Engineer: The target is a cupin type-2 domain-containing protein from leotiomyceta.

Target sequence: MPSTIIRNTASASSSSSEAAPSTRKGDGAHFVGDVWIDAVFADAATATTAVSVANVTFTPCARTNWHTHRDGQVLRVLAGSGWIADKGGEPRRVRTGDMVWSPPGTVHWHGADDGAYMTHLAVTLGTSDWHEAVSDEEYAKKG

Starting minibinder sequence: NDSLKRFVRIMALLSSLLNPEQQDELAEEFYESADRLGPTDIEEITKTFIKAFQKIMDKLAKQ

Here is the predicted structure of the unmutated complex.
Amino acid sequence: MPSTIIRNTASASSSSSEAAPSTRKGDGAHFVGDVWIDAVFADAATATTAVSVANVTFTPCARTNWHTHRDGQVLRVLAGSGWIADKGGEPRRVRTGDMVWSPPGTVHWHGADDGAYMTHLAVTLGTSDWHEAVSDEEYAKKG
Amino acid sequence: NDSLKRFVRIMALLSSLLNPEQQDELAEEFYESADRLGPTDIEEITKTFIKAFQKIMDKLAKQ
């Protein structure tokens, strides 16, 4: 019997105006290394309680800049292994299945391990404030 | 109507991050907050749900 593709129609909008899914490369102003983003949902920029959801894939050693989210951010690690660090604290490893809560105003970074890539879901609440790149020296603090 | 669709999507996405017991806590927190607010529009209901979710995440971080 041949293979059958069972389309995921439960997640699809009935609207024909939605563009085909496309992966975009993360902005070099916000990331170090190669980061790839699949948007799932994004509110208009003017929403008071804006919510955005994306799947974010980091190649080995790639990471975000230091940043904050006005109303917090949840990460769910979907694959691979990586790190999260709050400014002034030690990096902490995260693995597939882990959930991370970064409260409002917490300056942090997250990214892949040096020996593996990582994909996580990001649920971002409110506006984001992007700070400086995480240097190789700072990244090396993970061990 | 777009606001209603947004609320349903946000509710589904945020709830999916939680296990059943945490989902029950979220529902209770949301209900209490919405009850105190009284009748209102869907945008305020959505904001109330997001705040309830933040409270649940804060509780989880303290465990």

Analyst: Every structure and binding outcome here is computed rather than measured.

Engineer: How does p.Leu14Phe + p.Ile50Leu in the binder alter the interaction?

Analyst: The predicted interaction is diminished, so the start remains the parent sequence. Binder Leu14 only grazes target Val123, whereas phenylalanine lies against target Val51, Val123 and Leu125. Binder position 50 keeps target Thr49 and Val51. These contacts don't explain the decline, and either mutation could be responsible.

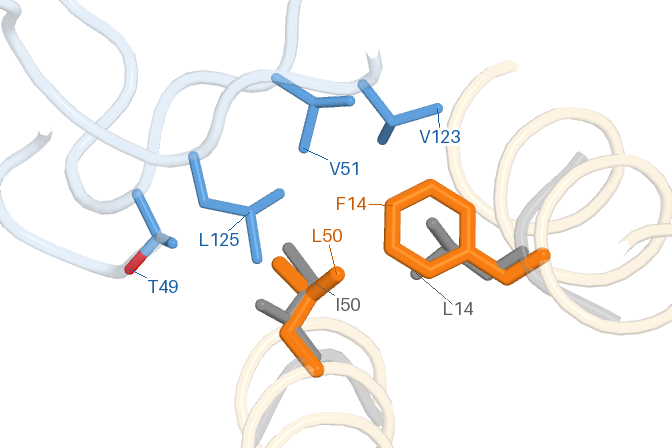
Binder p.Leu14Phe + p.Ile50Leu near target Thr49, Val51, Val123 and Leu125, with old side chains gray, new ones orange and target residues blue. Throughout, dashed lines are the polar contacts of just the one model drawn; the text counts only contacts that most of the models share.

Engineer: Should I expect p.Lys47Glu to boost binding?

Analyst: Yes, a boost is predicted, and this candidate becomes the parent sequence. In the binder's third helix, lysine simply rests against target Thr49. Glutamate touches target loop residues Thr48 and Thr49 and hydrogen-bonds to the latter's backbone and side chain. That loop probably welcomes a hydrogen-bond acceptor.

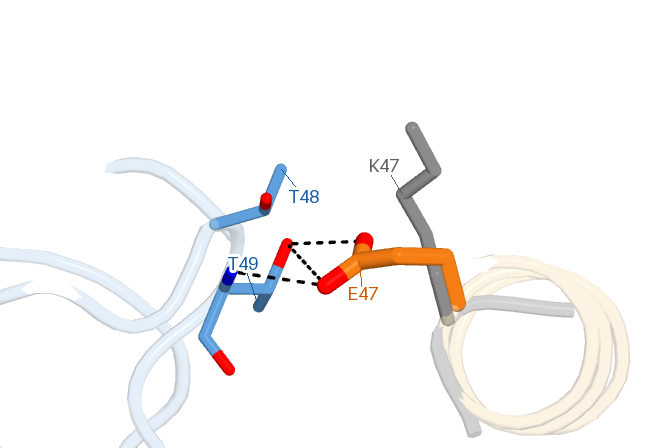
Binder p.Lys47Glu beside target Thr48 and Thr49.

Engineer: True or false: p.Leu17Tyr weakens binding.

Analyst: True, predicted binding is far weaker, so leucine stays. In the binder's first helix, Leu17 meets target Val74 and Val123. Tyrosine adds packing against target Arg76, Met99 and Leu121, but may be too bulky or polar for this largely hydrophobic sheet.

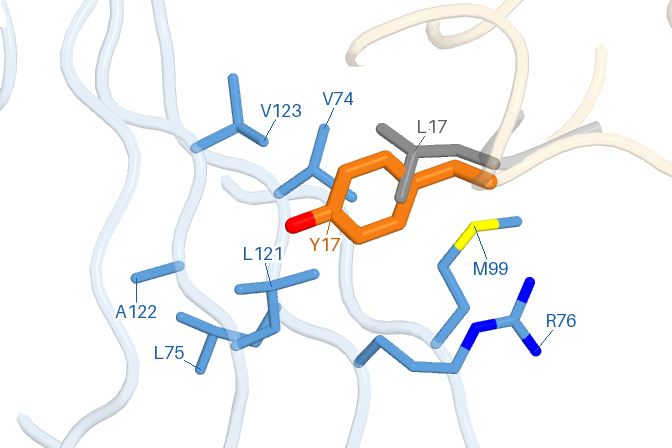
Binder p.Leu17Tyr among target Val74, Arg76, Met99, Leu121 and Val123.

Engineer: Should the p.Ala12Gly + p.Gln54Met candidate bind worse than the parent sequence?

Analyst: No, it is expected to bind better, and both mutations join the parent sequence. Binder Gln54 hydrogen-bonds to the backbone of target Asp71, while methionine instead nestles against target Asp71, Trp101 and Leu125. Binder position 12 has no lasting target contact either way, so hydrophobic packing is the likelier cause, though neither mutation is isolated.

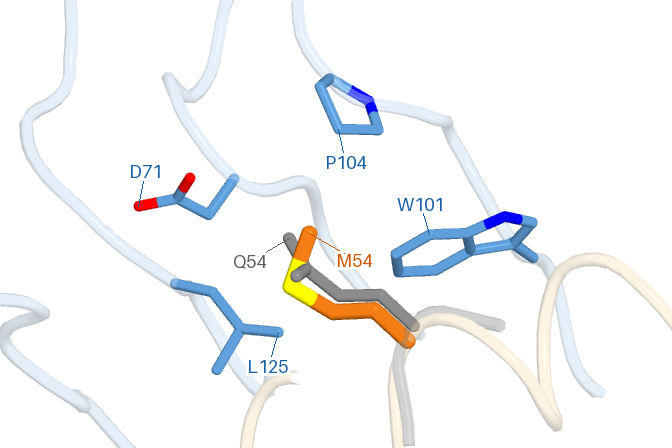
Binder p.Gln54Met with target Asp71, Trp101, Pro104 and Leu125.

Engineer: Characterise the binding outcome of p.Arg9Lys + p.Lys51Arg.

Analyst: Essentially unchanged binding is predicted, and neither is kept. Binder Lys9 leans on target Phe41 as arginine does. Binder position 51, previously unengaged, gains a salt bridge to target Asp71 without evident benefit.

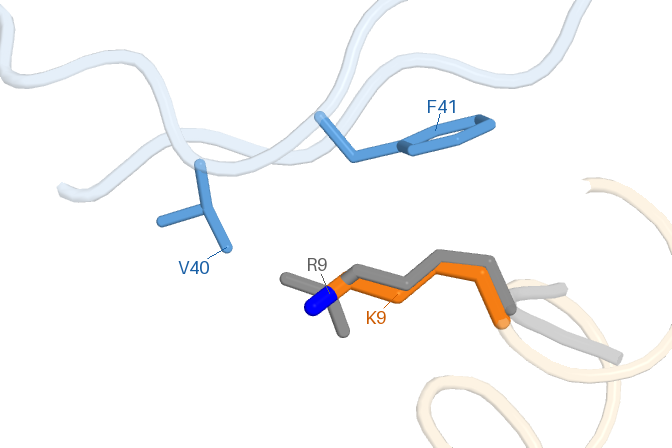
Binder p.Arg9Lys beside target Val40 and Phe41.

Engineer: Is p.Lys62Ala tolerated without loss of affinity?

Analyst: Yes, modelled affinity holds steady, and the parent sequence stays. Neither residue engages the target from this spot near the binder's C-terminus.

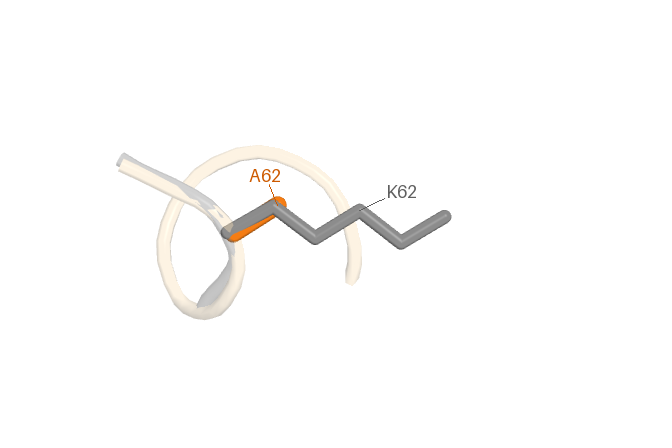
Binder p.Lys62Ala, with no target residue close enough to draw.

Engineer: How does p.Lys51Arg alone alter the interaction?

Analyst: It leaves predicted binding about the same and is not adopted. Unlike lysine, arginine reaches the target, forming a hydrogen bond to Thr49 and a salt bridge to Asp71. It also approaches target Arg70, whose positive charge may offset those gains.

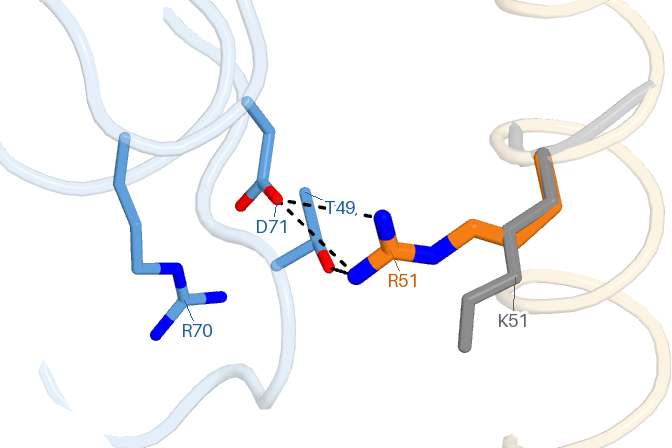
Binder p.Lys51Arg near target Thr49, Arg70 and Asp71.

Engineer: Should I expect a boost from p.Arg9Lys + p.Leu17Val?

Analyst: No, expect little change, so the parent sequence stands. Binder Lys9 retains target Phe41. Binder Val17 keeps the backbone hydrogen bond to target Arg76 but trades target Val74 and Val123 for Met99. Binder Leu14 now covers target Val123, perhaps compensating for the smaller side chain.

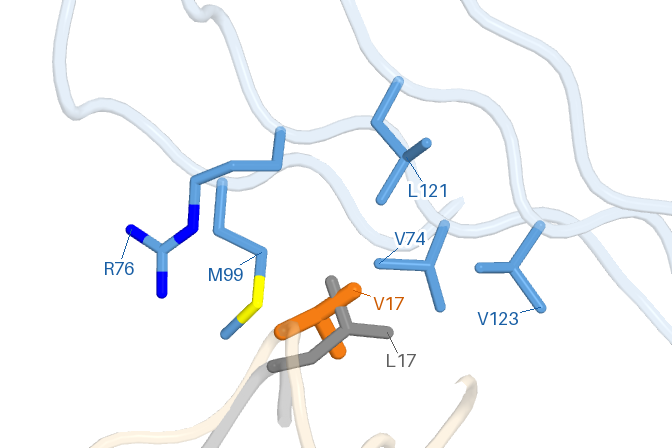
Binder p.Leu17Val with target Val74, Arg76, Met99 and Val123.

Engineer: True or false: p.Met54Ile + p.Met57Phe makes a weaker binder.

Analyst: False; computed binding barely shifts, and both methionines stay. Binder Ile54 loses target Asp71 but keeps Trp101 and Leu125. Binder Phe57, like methionine, covers target Val74, Met99 and Trp101. This patch seems to accept different hydrophobic shapes.

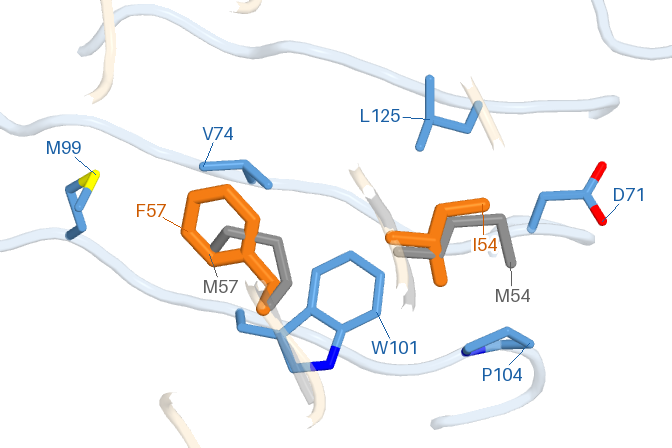
Binder p.Met54Ile + p.Met57Phe near target Asp71, Val74, Met99, Trp101 and Leu125.

Engineer: Should p.Ser3Ala + p.Met54Arg bind worse than the parent sequence?

Analyst: No, it is predicted to bind about equally, and is not carried forward. Binder position 3 remains unengaged. Binder Arg54 gives up target Trp101, keeps Leu125, and adds a salt bridge and hydrogen bond to target Asp71, plausibly an even trade.

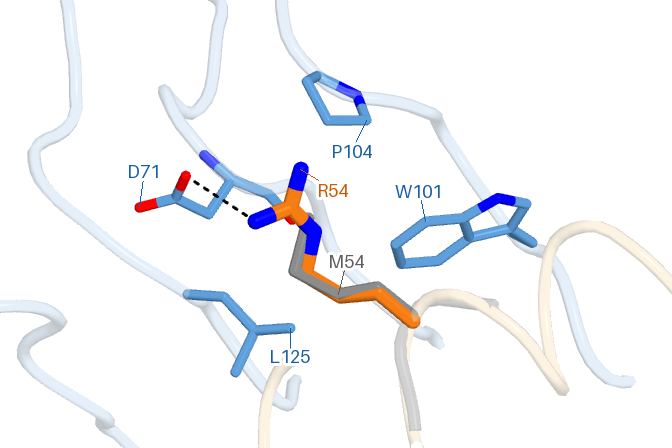
Binder p.Met54Arg with target Asp71, Trp101 and Leu125.

Engineer: What is the binding outcome of p.Arg9Leu + p.Leu60Gln?

Analyst: Impaired binding is predicted, so both are dropped. Binder Leu9 still touches target Phe41, but binder Ile10 and Leu13 lose that ring, and binder Leu17 loses target Val123. Binder position 60 gives up a faint contact with target Met99. Looser packing along the first helix may be the cost, though neither mutation can be singled out.

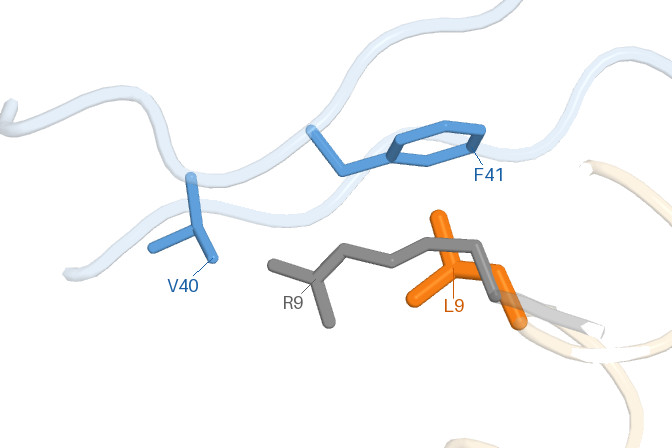
Binder p.Arg9Leu beside target Val40 and Phe41.

Engineer: Is p.Arg9Lys tolerated by itself?

Analyst: Yes, with predicted affinity about unchanged, and arginine stays. Both residues lie against target Phe41, probably through their similar long hydrocarbon stems.

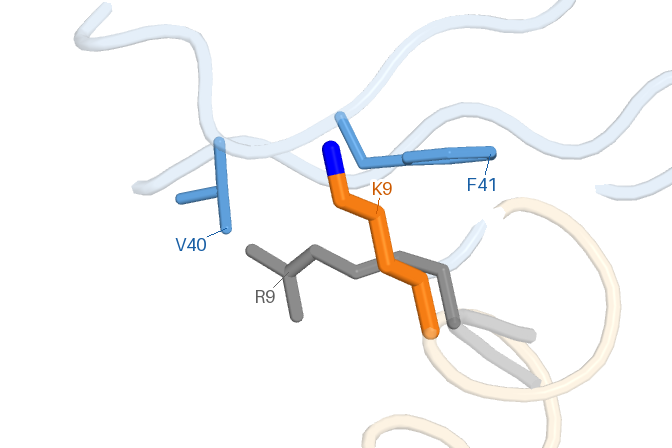
Binder p.Arg9Lys next to target Val40 and Phe41.

Engineer: State how p.Ile10Tyr alters the interaction.

Analyst: The modelled interaction is greatly diminished, so isoleucine stays. Binder Ile10 sits against target Phe41 and Val51. Tyrosine loses the former and hydrogen-bonds to target Asp43 and the Val51 backbone. Binder Glu47, Ile50 and Met57 lose packing against target Thr49, Val51 and Val74 respectively, suggesting the larger ring unsettles the third helix too.

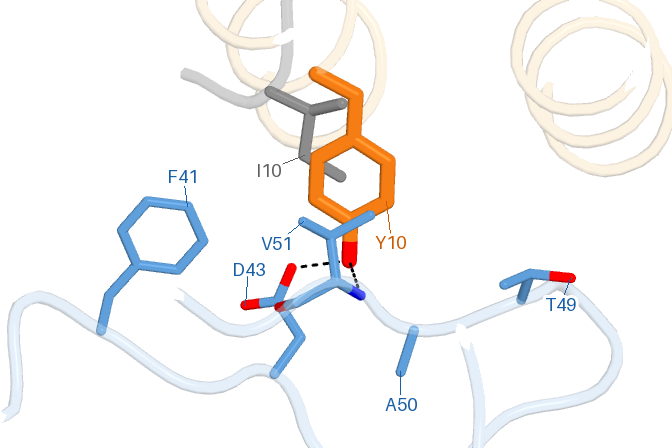
Binder p.Ile10Tyr among target Phe41, Asp43, Thr49 and Val51.

Engineer: Should I expect p.Arg6Tyr + p.Leu60Ile to boost binding?

Analyst: No, expect a decline, leaving the parent sequence in place. Binder Tyr6 touches target Phe41 and hydrogen-bonds to target Asp43, but lacks arginine's salt bridge to that aspartate. Binder Ile60 no longer brushes target Met99. The lost charge pair is a plausible cause, but is not isolated.

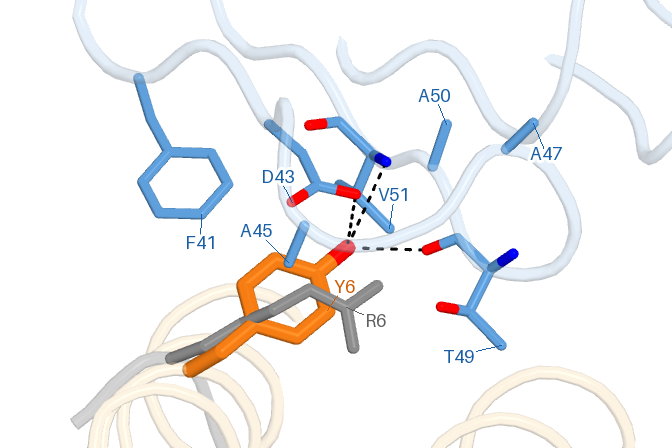
Binder p.Arg6Tyr near target Phe41, Asp43, Thr49 and Val51.

Engineer: True or false: p.Arg9Lys + p.Met54Lys weakens binding.

Analyst: False; predicted binding hardly moves, and neither is adopted. Binder Lys9 again keeps target Phe41. Binder Lys54 holds target Leu125, and its salt bridge to target Asp71 may make up for losing Trp101.

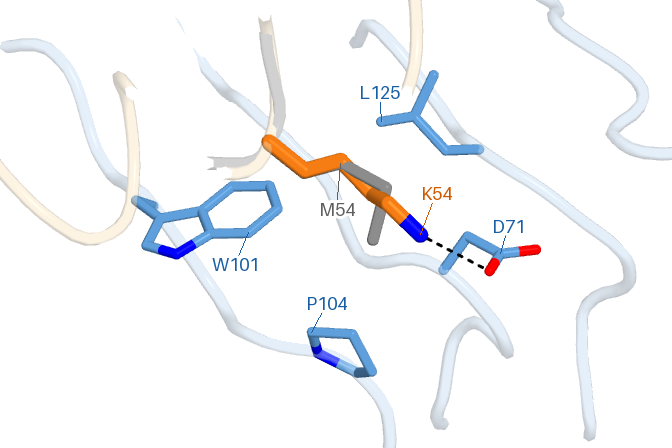
Binder p.Met54Lys with target Asp71, Trp101 and Leu125.

Engineer: Should p.Asp2Pro bind worse than the parent sequence?

Analyst: No, similar binding is expected, and the parent sequence stays. Neither residue has a stable target contact. Binder Leu13 slips off target Val53 at no apparent cost.

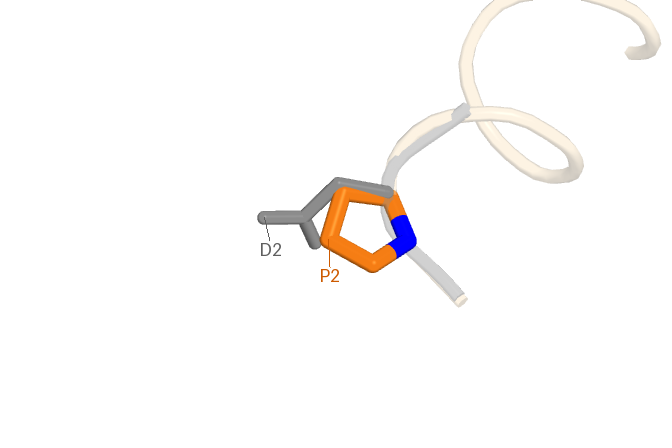
Binder p.Asp2Pro, with no target residue in drawing range.

Engineer: Characterise the outcome of p.Arg6Ile + p.Leu17Tyr.

Analyst: Severely impaired binding is predicted, and both are discarded. Binder Ile6 touches target Phe41 and Ala44, forfeiting the salt bridge to target Asp43. Binder Tyr17 loses target Val123 and the backbone hydrogen bond to target Arg76, while binder Glu47 loses its hydrogen bonds to target Thr49. Tyrosine alone already gives a large predicted drop, so isoleucine's share is unclear.

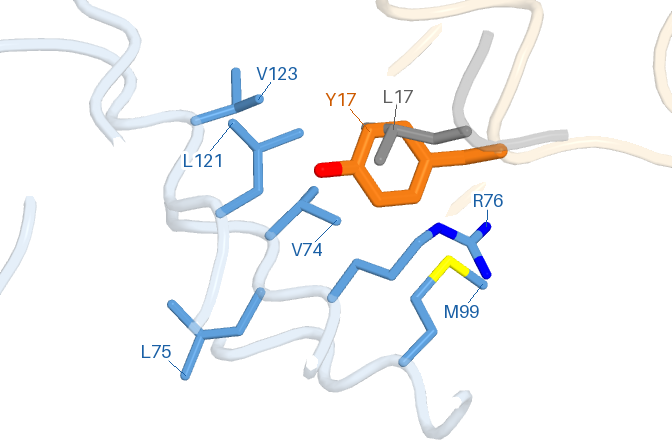
Binder p.Leu17Tyr near target Val74, Leu75, Arg76, Met99 and Val123.

Engineer: Is p.Thr48Val in the binder tolerated without loss of affinity?

Analyst: Yes, computed affinity is much the same, and the parent sequence stands. Neither side chain makes lasting contact with the target.

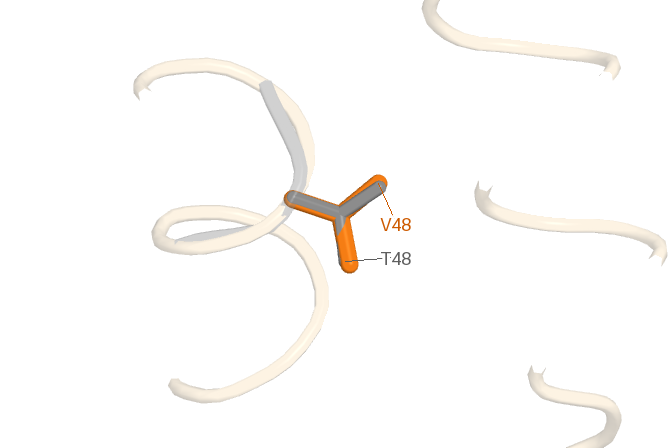
Binder p.Thr48Val, with no target residue near enough to show.

Engineer: How does p.Met57Phe + p.Asp58Ser alter the interaction?

Analyst: The predicted interaction is diminished, so neither is kept. Binder Phe57 retains target Val74, Met99 and Trp101, but binder Ser58 merely skims that tryptophan, to which aspartate hydrogen-bonds. Since the phenylalanine is tolerated alongside p.Met54Ile, the lost bond is the likelier, unproven cause.

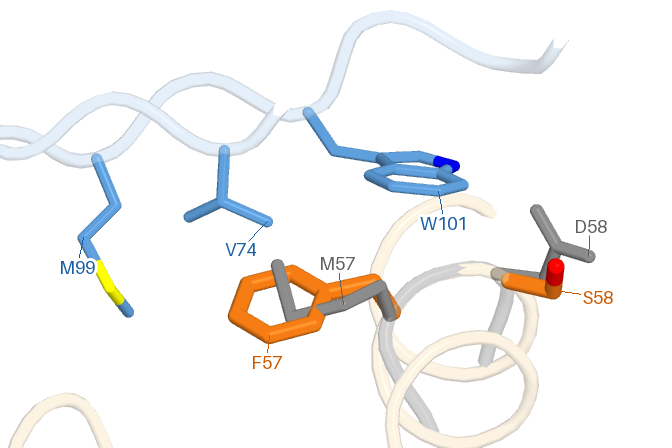
Binder p.Met57Phe + p.Asp58Ser with target Val74, Met99 and Trp101.

Engineer: Which design is best overall?

Analyst: The one carrying p.Ala12Gly + p.Lys47Glu + p.Gln54Met. It is predicted to bind far better than the start, with a confidently modelled interface.

Final sequence: NDSLKRFVRIMGLLSSLLNPEQQDELAEEFYESADRLGPTDIEEITETFIKAFMKIMDKLAKQ

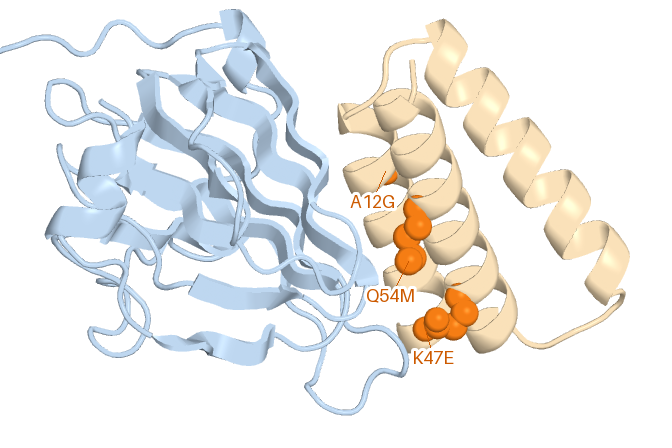
The final complex, with the target pale blue, the binder pale orange and side chains that differ from the start as orange spheres.

Engineer: What does this target want from a binder?

Analyst: The predictions favor hydrophobic coverage of its sheet. From the first helix, binder Ile10, Leu13 and Leu17 cover target Phe41, Val51, Val53, Val74 and Val123, helped by arginine or lysine at binder position 9. From the third, binder Ile50, Phe53, Met54 and Met57 cover target Val51, Val74, Met99, Trp101 and Leu125. Binder position 54 also appears to accept isoleucine, arginine or lysine, all of which reach target Leu125.

They also favor polar partners around that patch: most clearly binder Glu47 for target Thr49, and probably binder Arg6 for target Asp43 and binder Asp58 for target Trp101. They argue strongly against tyrosine at binder positions 10 and 17, where smaller aliphatic side chains fare better. More tentatively, since the evidence comes from paired mutations, they discourage replacing binder Arg6 or Asp58, or introducing Leu9 or Phe14.